# Fitting a nanobody to a PilZ domain

How can a binder cover exposed hydrophobic side chains without stranding the polar groups between them? This site on a PilZ domain-containing protein from Bacillaceae poses that problem. Its strands and adjoining loops mix proline, phenylalanine and isoleucine with hydroxyls, amides and charges, which are costly to strip of water unless they find new partners. Every structure and binding outcome described here comes from computation, and none from experiment.

Target sequence: MADERRIEPFRYSFNEPLPGFYNKKLSPNISGPLQVKDISLNGLRFSCDENPDLSMKDEVLLSFIYHKETYSAEGRIIWISSDNRTMTCGVNVFMFPESLRNEIYRLGESLNKNKNFI

Starting nanobody: QVQLVESGGGLVQAGGSLRLSCAASESLSSNYWMGWFRQAPGPEREFVATIALSNGSTYYRNSVKGRFTISRDNAKNTVYLQMNNMKPEDTAVYYCAAIRFAISSADKPKIYWGQGTQVTVSS

In silico complex, binder last:
């Protein structure tokens, strides 16, 4: 299948970051609130207060609120950036719920301008 | 099933203070956070403040830091939001939330919401 849409991965940035929570899968008491900044079909970026117990390659269980519904996703942290007591983490998400994936597609199409999305 | 009852909302002039309370219907385990969200006209609720039931850690939206304080009374299963130096942009319906995060991959996260209490800040 031709991947014309692969020139740059579609990424939806929320005007208001989504509230949520993380925990480490192997150490669930290592947890905290987060804000989802953006989302794509294979990952998301979130920010949170700095937590030295959260590291690259950690597998995390994420939960967040979108339109008053709760969603969860499992993934692995693939990069961390720290700035003045805030962490920003990029996560490769193993699987999004189907209804959220469909909404991400619809949001991308509604932004519009001849987008060559799938 | 967790039920949450908010109180303390109302009308306040800019610069004034209000204190919100939220009582949970039962004692909540350590894998919960409790907190406050708010919604002005629009589709999304925005985070305001939370407190972890495991250890009392708090987290605040940047625009309320230094003005709002969340606290907890374990004996009464109650959290409070003290809102000082209030501004017109704080006007919203404030919702209490109890947030249970998943402990394992077989578990699902859950958020329980209160009914909301109106807070109005007049200029």
């Amino acid at each position: 299948m031709a991947d014309e849409r692969r020139i740059e991965p579609f990424r939806y940035s929320f005007n208001e970051p989504l509230p949520g929570f993380y925990n480490k899968k192997l150490s669930p008491n290592i947890s905290g609130p987060l804000q989802v900044k953006d989302i794509s079909l294979n990952g998301l970026r979130f920010s949170c207060d700095e937590n030295p117990d959260l590291s690259m390659k950690d597998e995390v269980l994420l939960s967040f609120i979108y339109h008053k519904e709760t969603y969860s996703a499992e993934g692995r942290i693939i990069w961390i950036s720290s700035d003045n007591r805030t962490m920003t983490c990029g996560v490769n998400v193993f699987m999004f719920p189907e209804s959220l994936r469909n909404e991400i597609y619809r949001l991308g199409e509604s932004l519009n301008k001849n987008k060559n999305f799938i | 099933q967790v039920q949450l009852v908010e109180s303390g909302g109302g009308l306040v002039q800019a610069g004034g203070s209000l204190r919100l309370s939220c009582a949970a219907s039962e004692s909540l385990s350590s894998n919960y956070w409790m907190g406050w969200f708010r919604q002005a006209p629009g589709p999304e609720r925005e985070f305001v403040a939370t407190i972890a039931l495991s250890n009392g850690s708090t987290y605040y939206r940047n625009s309320v830091k230094g003005r709002f304080t969340i606290s907890r009374d374990n004996a009464k299963n109650t959290v409070y939001l003290q809102m000082n130096n209030m501004k017109p942009e704080d006007t919203a319906v404030y919702y209490c939330a109890a947030i249970r995060f998943a402990i394992s991959s077989a578990d699902k996260p859950k958020i329980y919401w209160g009914q909301g209490t109106q807070v109005t800040v007049s200029s």

Numbering is sequential along each chain and follows no antibody scheme. Each candidate is compared with the parent sequence, the best design so far.

At the start, the nanobody's binding loops (CDRs) and framework share the interface. Its CDR1 residue W33 covers target F21, G32 and P33, while its framework residues F37 and W113 meet target I65.

## CDR2 and CDR3 along the target's strands

S54R, in CDR2, gives a higher predicted affinity. The serine has no stable partner, whereas the arginine forms a hydrogen bond with target S31, probably because its longer side chain can span the gap. R54 joins the parent sequence.

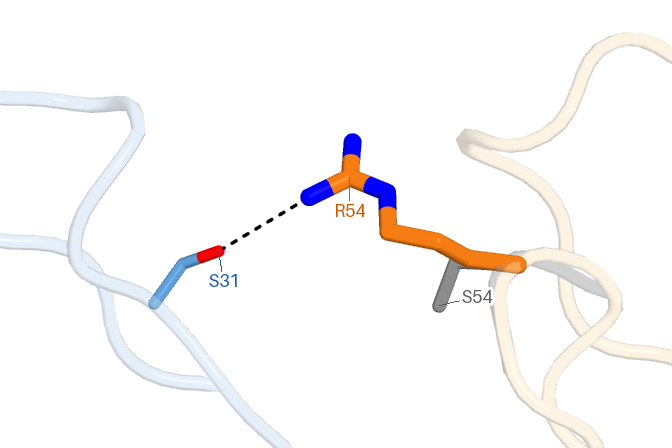
S54R beside target S31, with the old binder laid onto the new pose, the old side chain gray, the new one orange and the target blue. These views use one predicted model apiece and draw its polar contacts as dashes; a bond that most other predictions lack is treated as absent in the text.

With P109Y, in CDR3, the candidate ranks far lower. The proline rests against target T70 and S72, but the tyrosine variant cannot be placed reliably, so no new contacts explain the result. A large ring may fit poorly, or the loop may miss proline's constrained backbone. P109 stays.

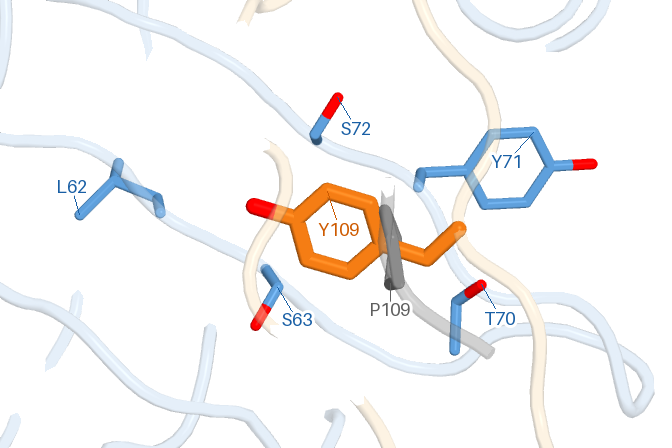
P109Y with target L62, S63, T70, Y71 and S72.

Y59P, in CDR2, leaves predicted affinity about the same. The tyrosine lies against target P33 and Q35, and the proline only grazes Q35. That packing apparently adds little in this parent sequence, which remains unchanged.

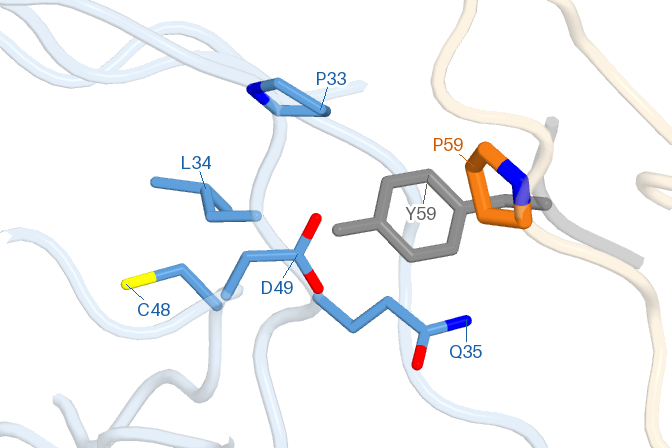
Y59P with target P33, L34, Q35 and D49.

The CDR3 substitution S105Y is expected to hurt. Serine's hydrogen bond to target E74 gives way to tyrosine packing against target E74 and M95, and binder A102 loses its backbone hydrogen bond to target S63. A short hydroxyl seems to suit the carboxylate better than a bulky ring does, and S105 is retained.

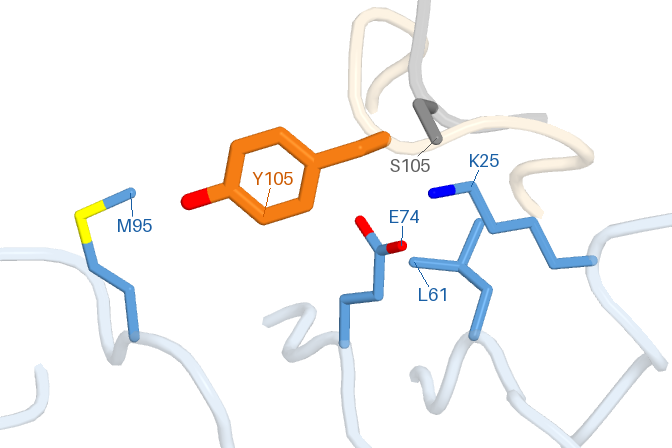
S105Y with target K25, L61, E74 and M95.

For P109L, the predicted effect is negative. The pose shifts, and leucine meets target F21 and S63 in place of proline's partners, T70 and S72. Binder R54 gains contact with target N29 but loses its hydrogen bond to S31, while binder A102 loses its bond to target S63 and binder W113 leaves target K68. The new hydrophobic contact appears not to repay this disruption, so the parent sequence stands.

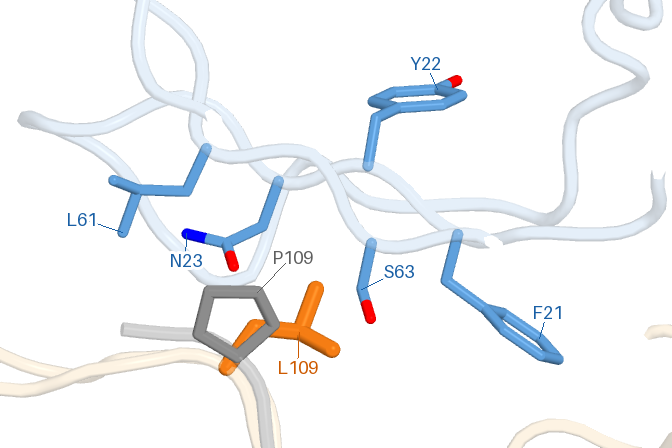
P109L with target F21, N23, L61 and S63, the old binder laid onto the new pose.

## The hydrophobic surface around target F21, P33 and I65

One candidate combines W33V in CDR1 with I111V in CDR3, and it ranks far higher. W33 lies against target F21 and P33, whereas V33 has no consistent contact. V111 keeps isoleucine's contact with target T70 and adds I65. Binder N31, T50 and A52 now reach target F21, P19 and P33, respectively, although binder Y59 leaves P33.

Removing the bulky tryptophan may let neighboring residues settle closer, but neither substitution is tested alone, so the credit belongs to the pair. Both are carried forward.

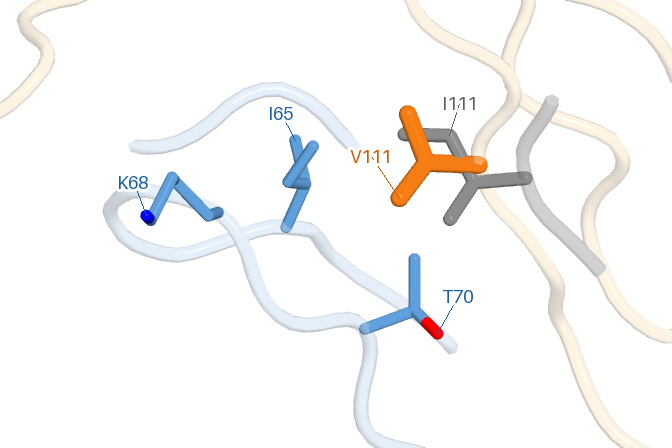
I111V with target I65, K68 and T70.

Predicted affinity is far lower with T50A, in CDR2. Threonine sits against target P19, while alanine only brushes target F21. Binder N31 and N55 lose target F21 and P33, respectively, and binder Y59 trades target P17 for P33. Threonine's branched side chain may support the fit of the surrounding loops, and it stays.

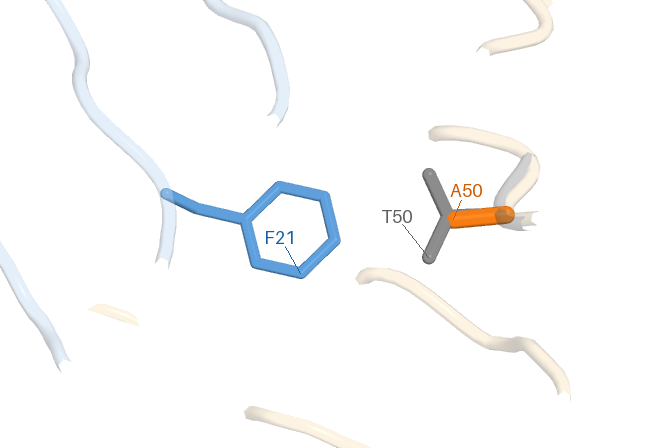
T50A beside target F21, the old binder laid onto the new pose.

F101L, in CDR3, ranks lower. In the current parent sequence, the phenylalanine spreads across target G20, F21, S63 and F64, but leucine retains only F21. The pose shifts, bringing binder V33 and T50 onto target F21 and taking binder A52 off target P33. Hydrophobicity alone seems unable to replace a broad, flat ring, and the substitution is dropped.

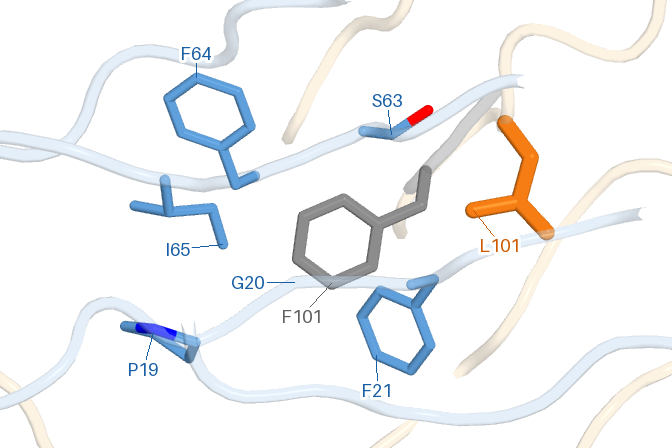
F101L with target G20, F21, S63 and F64.

At the same position, F101S has a strongly negative predicted effect. Serine also touches only target F21. Some packing appears elsewhere, but binder N31 and N55 lose packing contacts, and binder R54 loses the hydrogen bond it now makes to the backbone of target N29. The order of phenylalanine, leucine and serine suggests that nonpolar area matters here. F101 remains.

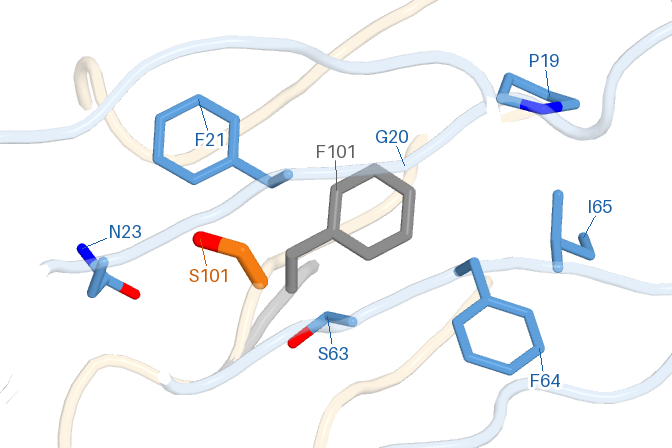
F101S with target G20, F21, N23, S63 and F64.

A52G, in CDR2, is expected to hurt greatly. Alanine's methyl group rests on target P33, which glycine scarcely reaches. Binder N55 also loses that proline, and binder Y59 loses target P17. The missing methyl and glycine's greater backbone freedom could both loosen the loop. The parent sequence keeps A52.

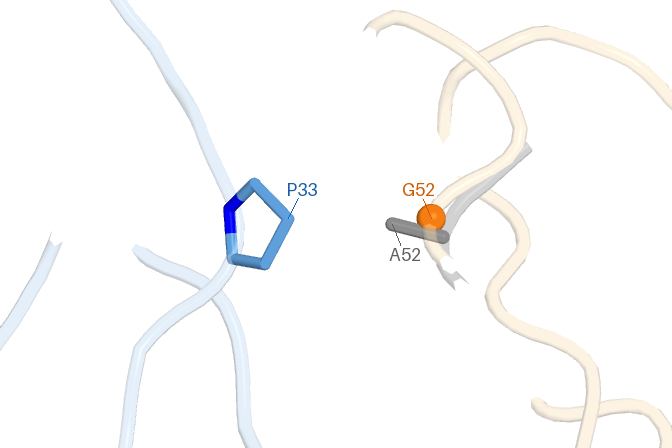
A52G beside target P33.

## CDR3 against target T70 to S72

The P109R candidate ranks far lower. Proline now nestles against target S63, T70, Y71 and S72, with a backbone hydrogen bond to T70. Arginine still touches T70 and Y71, and it forms hydrogen bonds with the T70 backbone and S72.

Elsewhere, binder Y59 gains contacts with target P33 and L34, but binder N31, T50 and R54 lose theirs with target F21, P19 and N29, respectively. Attractive local bonds seem to come at the expense of the wider fit, and the arginine is rejected.

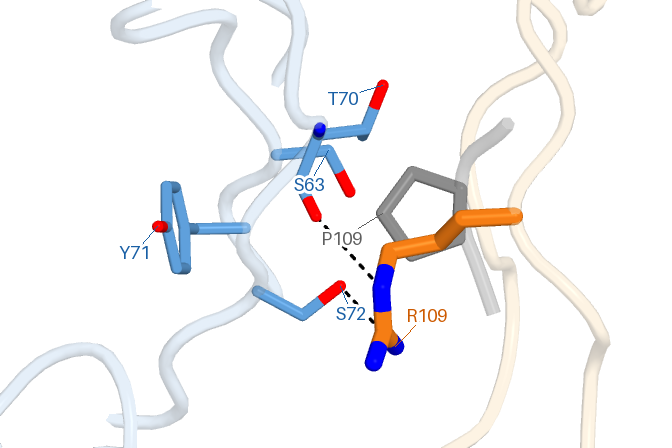
P109R with target S63, T70, Y71 and S72.

With P109Q, predicted affinity is lower. Of proline's partners, glutamine keeps only target T70. Binder N62 gains a hydrogen bond to the backbone of target N15, but binder A102 loses both its packing against target L61 and its bond to S63. Proline stays, having outranked aromatic, aliphatic, charged and neutral polar replacements, which suggests that its compact, rigid shape is what counts.

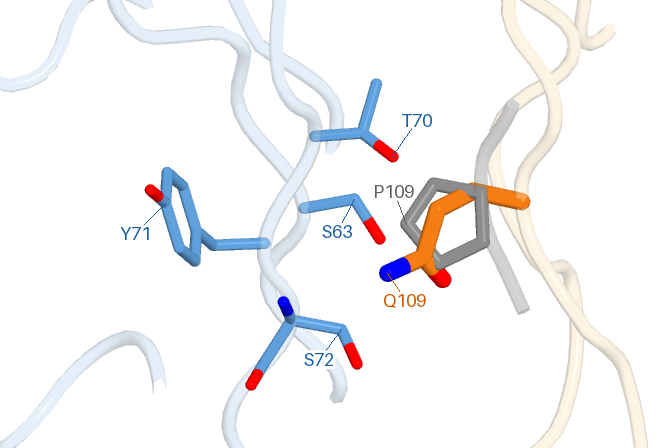
P109Q with target S63, T70, Y71 and S72.

## Around target Q35, L61 and P19 to F21

Together, Y59R in CDR2 and S104D in CDR3 have a negative predicted effect. Arginine keeps tyrosine's contact with target Q35 but loses P17, while binder position 104 only skims target L61 as either serine or aspartate. Hydrogen bonds from binder R54 and S57 to target N29 and D49 disappear, as does binder A102's contact with L61. Either new charge could be responsible, and neither is kept.

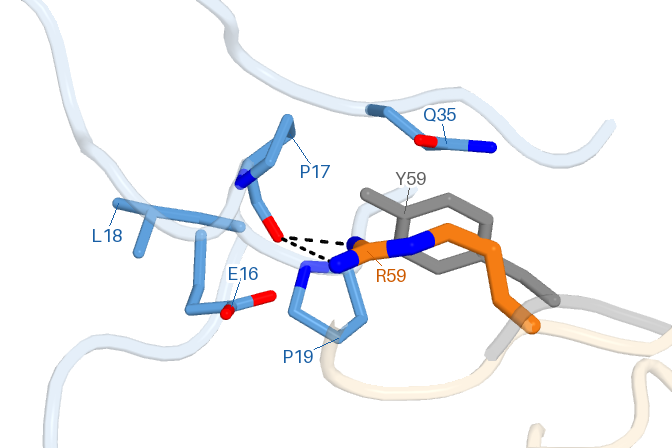
Y59R with target E16, P17, P19 and Q35.

T50F ranks lower than the parent sequence. Phenylalanine touches target P19 just as threonine does. Binder V33 and F37 gain packing, but binder N31, E44 and A52 lose it, and binder E46 approaches the similarly charged target E16. Since alanine and phenylalanine both fall short, an intermediate size probably fits best, and T50 is retained.

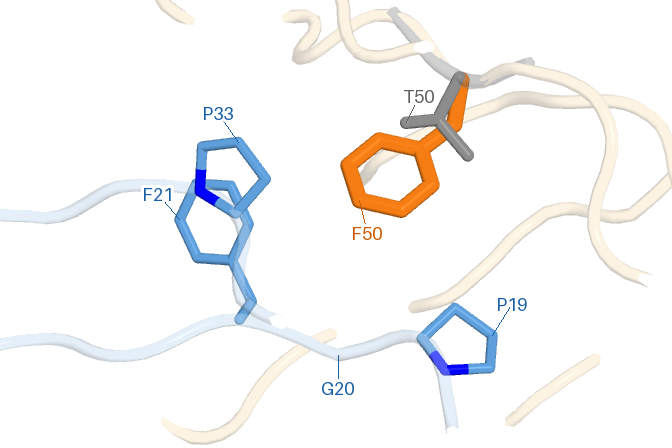
T50F with target P19, G20, F21 and P33, the old binder laid onto the new pose.

V33Q, in CDR1, is expected to help. Where valine has no lasting contact, glutamine forms a hydrogen bond with the backbone of target G20. Binder R54 gains packing against target P33 and binder F101 against target P19, although binder T50 leaves P19 and binder Y59 leaves target P17. A slender amide plausibly satisfies a backbone group within this hydrophobic patch without crowding its neighbors. Q33 is carried forward.

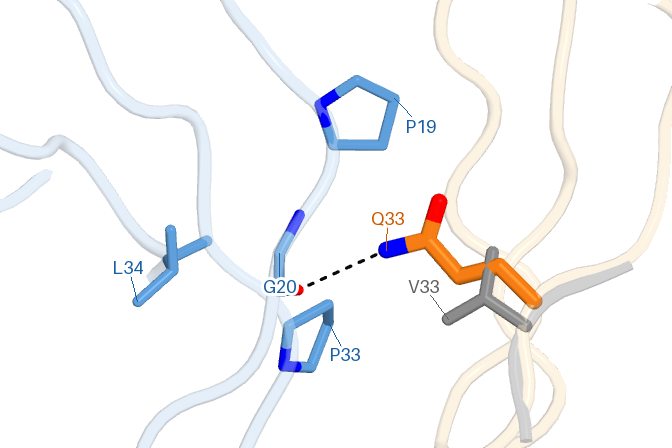
V33Q with target P19, G20, P33 and L34.

## The whole interface

The best design carries W33Q, S54R and I111V relative to the start. It ranks far higher than the starting nanobody, and its interface is predicted with confidence.

Final sequence: QVQLVESGGGLVQAGGSLRLSCAASESLSSNYQMGWFRQAPGPEREFVATIALRNGSTYYRNSVKGRFTISRDNAKNTVYLQMNNMKPEDTAVYYCAAIRFAISSADKPKVYWGQGTQVTVSS

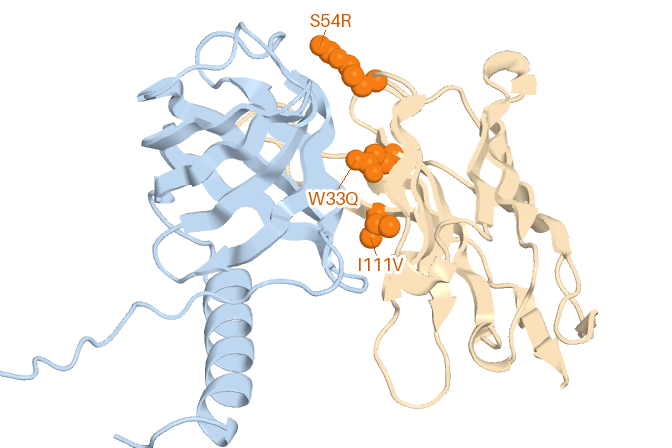
The final complex, with the target pale blue, the binder pale orange and the side chains that differ from the start as orange spheres.

## What this target wants from a binder

In CDR3, the predictions favor an aromatic ring at binder position 101, spanning target P19 to F21, S63 and F64. They also favor proline at binder 109, against target T70 to S72, and a small hydroxyl at binder 105 for target E74. Valine at binder 111 joins the framework in covering target I65, though its benefit is seen only together with W33V.

In the binder's other loops, the predictions favor glutamine at 33 to reach the target G20 backbone, arginine at 54 to reach target S31, alanine at 52 against target P33, and a modestly sized threonine at 50. Binder position 59 looks more tolerant, at least of proline in an early parent sequence.

The changes they disfavor are shrinking binder F101 or A52, replacing P109, enlarging S105 to tyrosine, moving T50 toward either extreme of size, and combining Y59R with S104D. Across this site, the predictions tend to favor a new contact when the surrounding packing and hydrogen bonds largely survive it.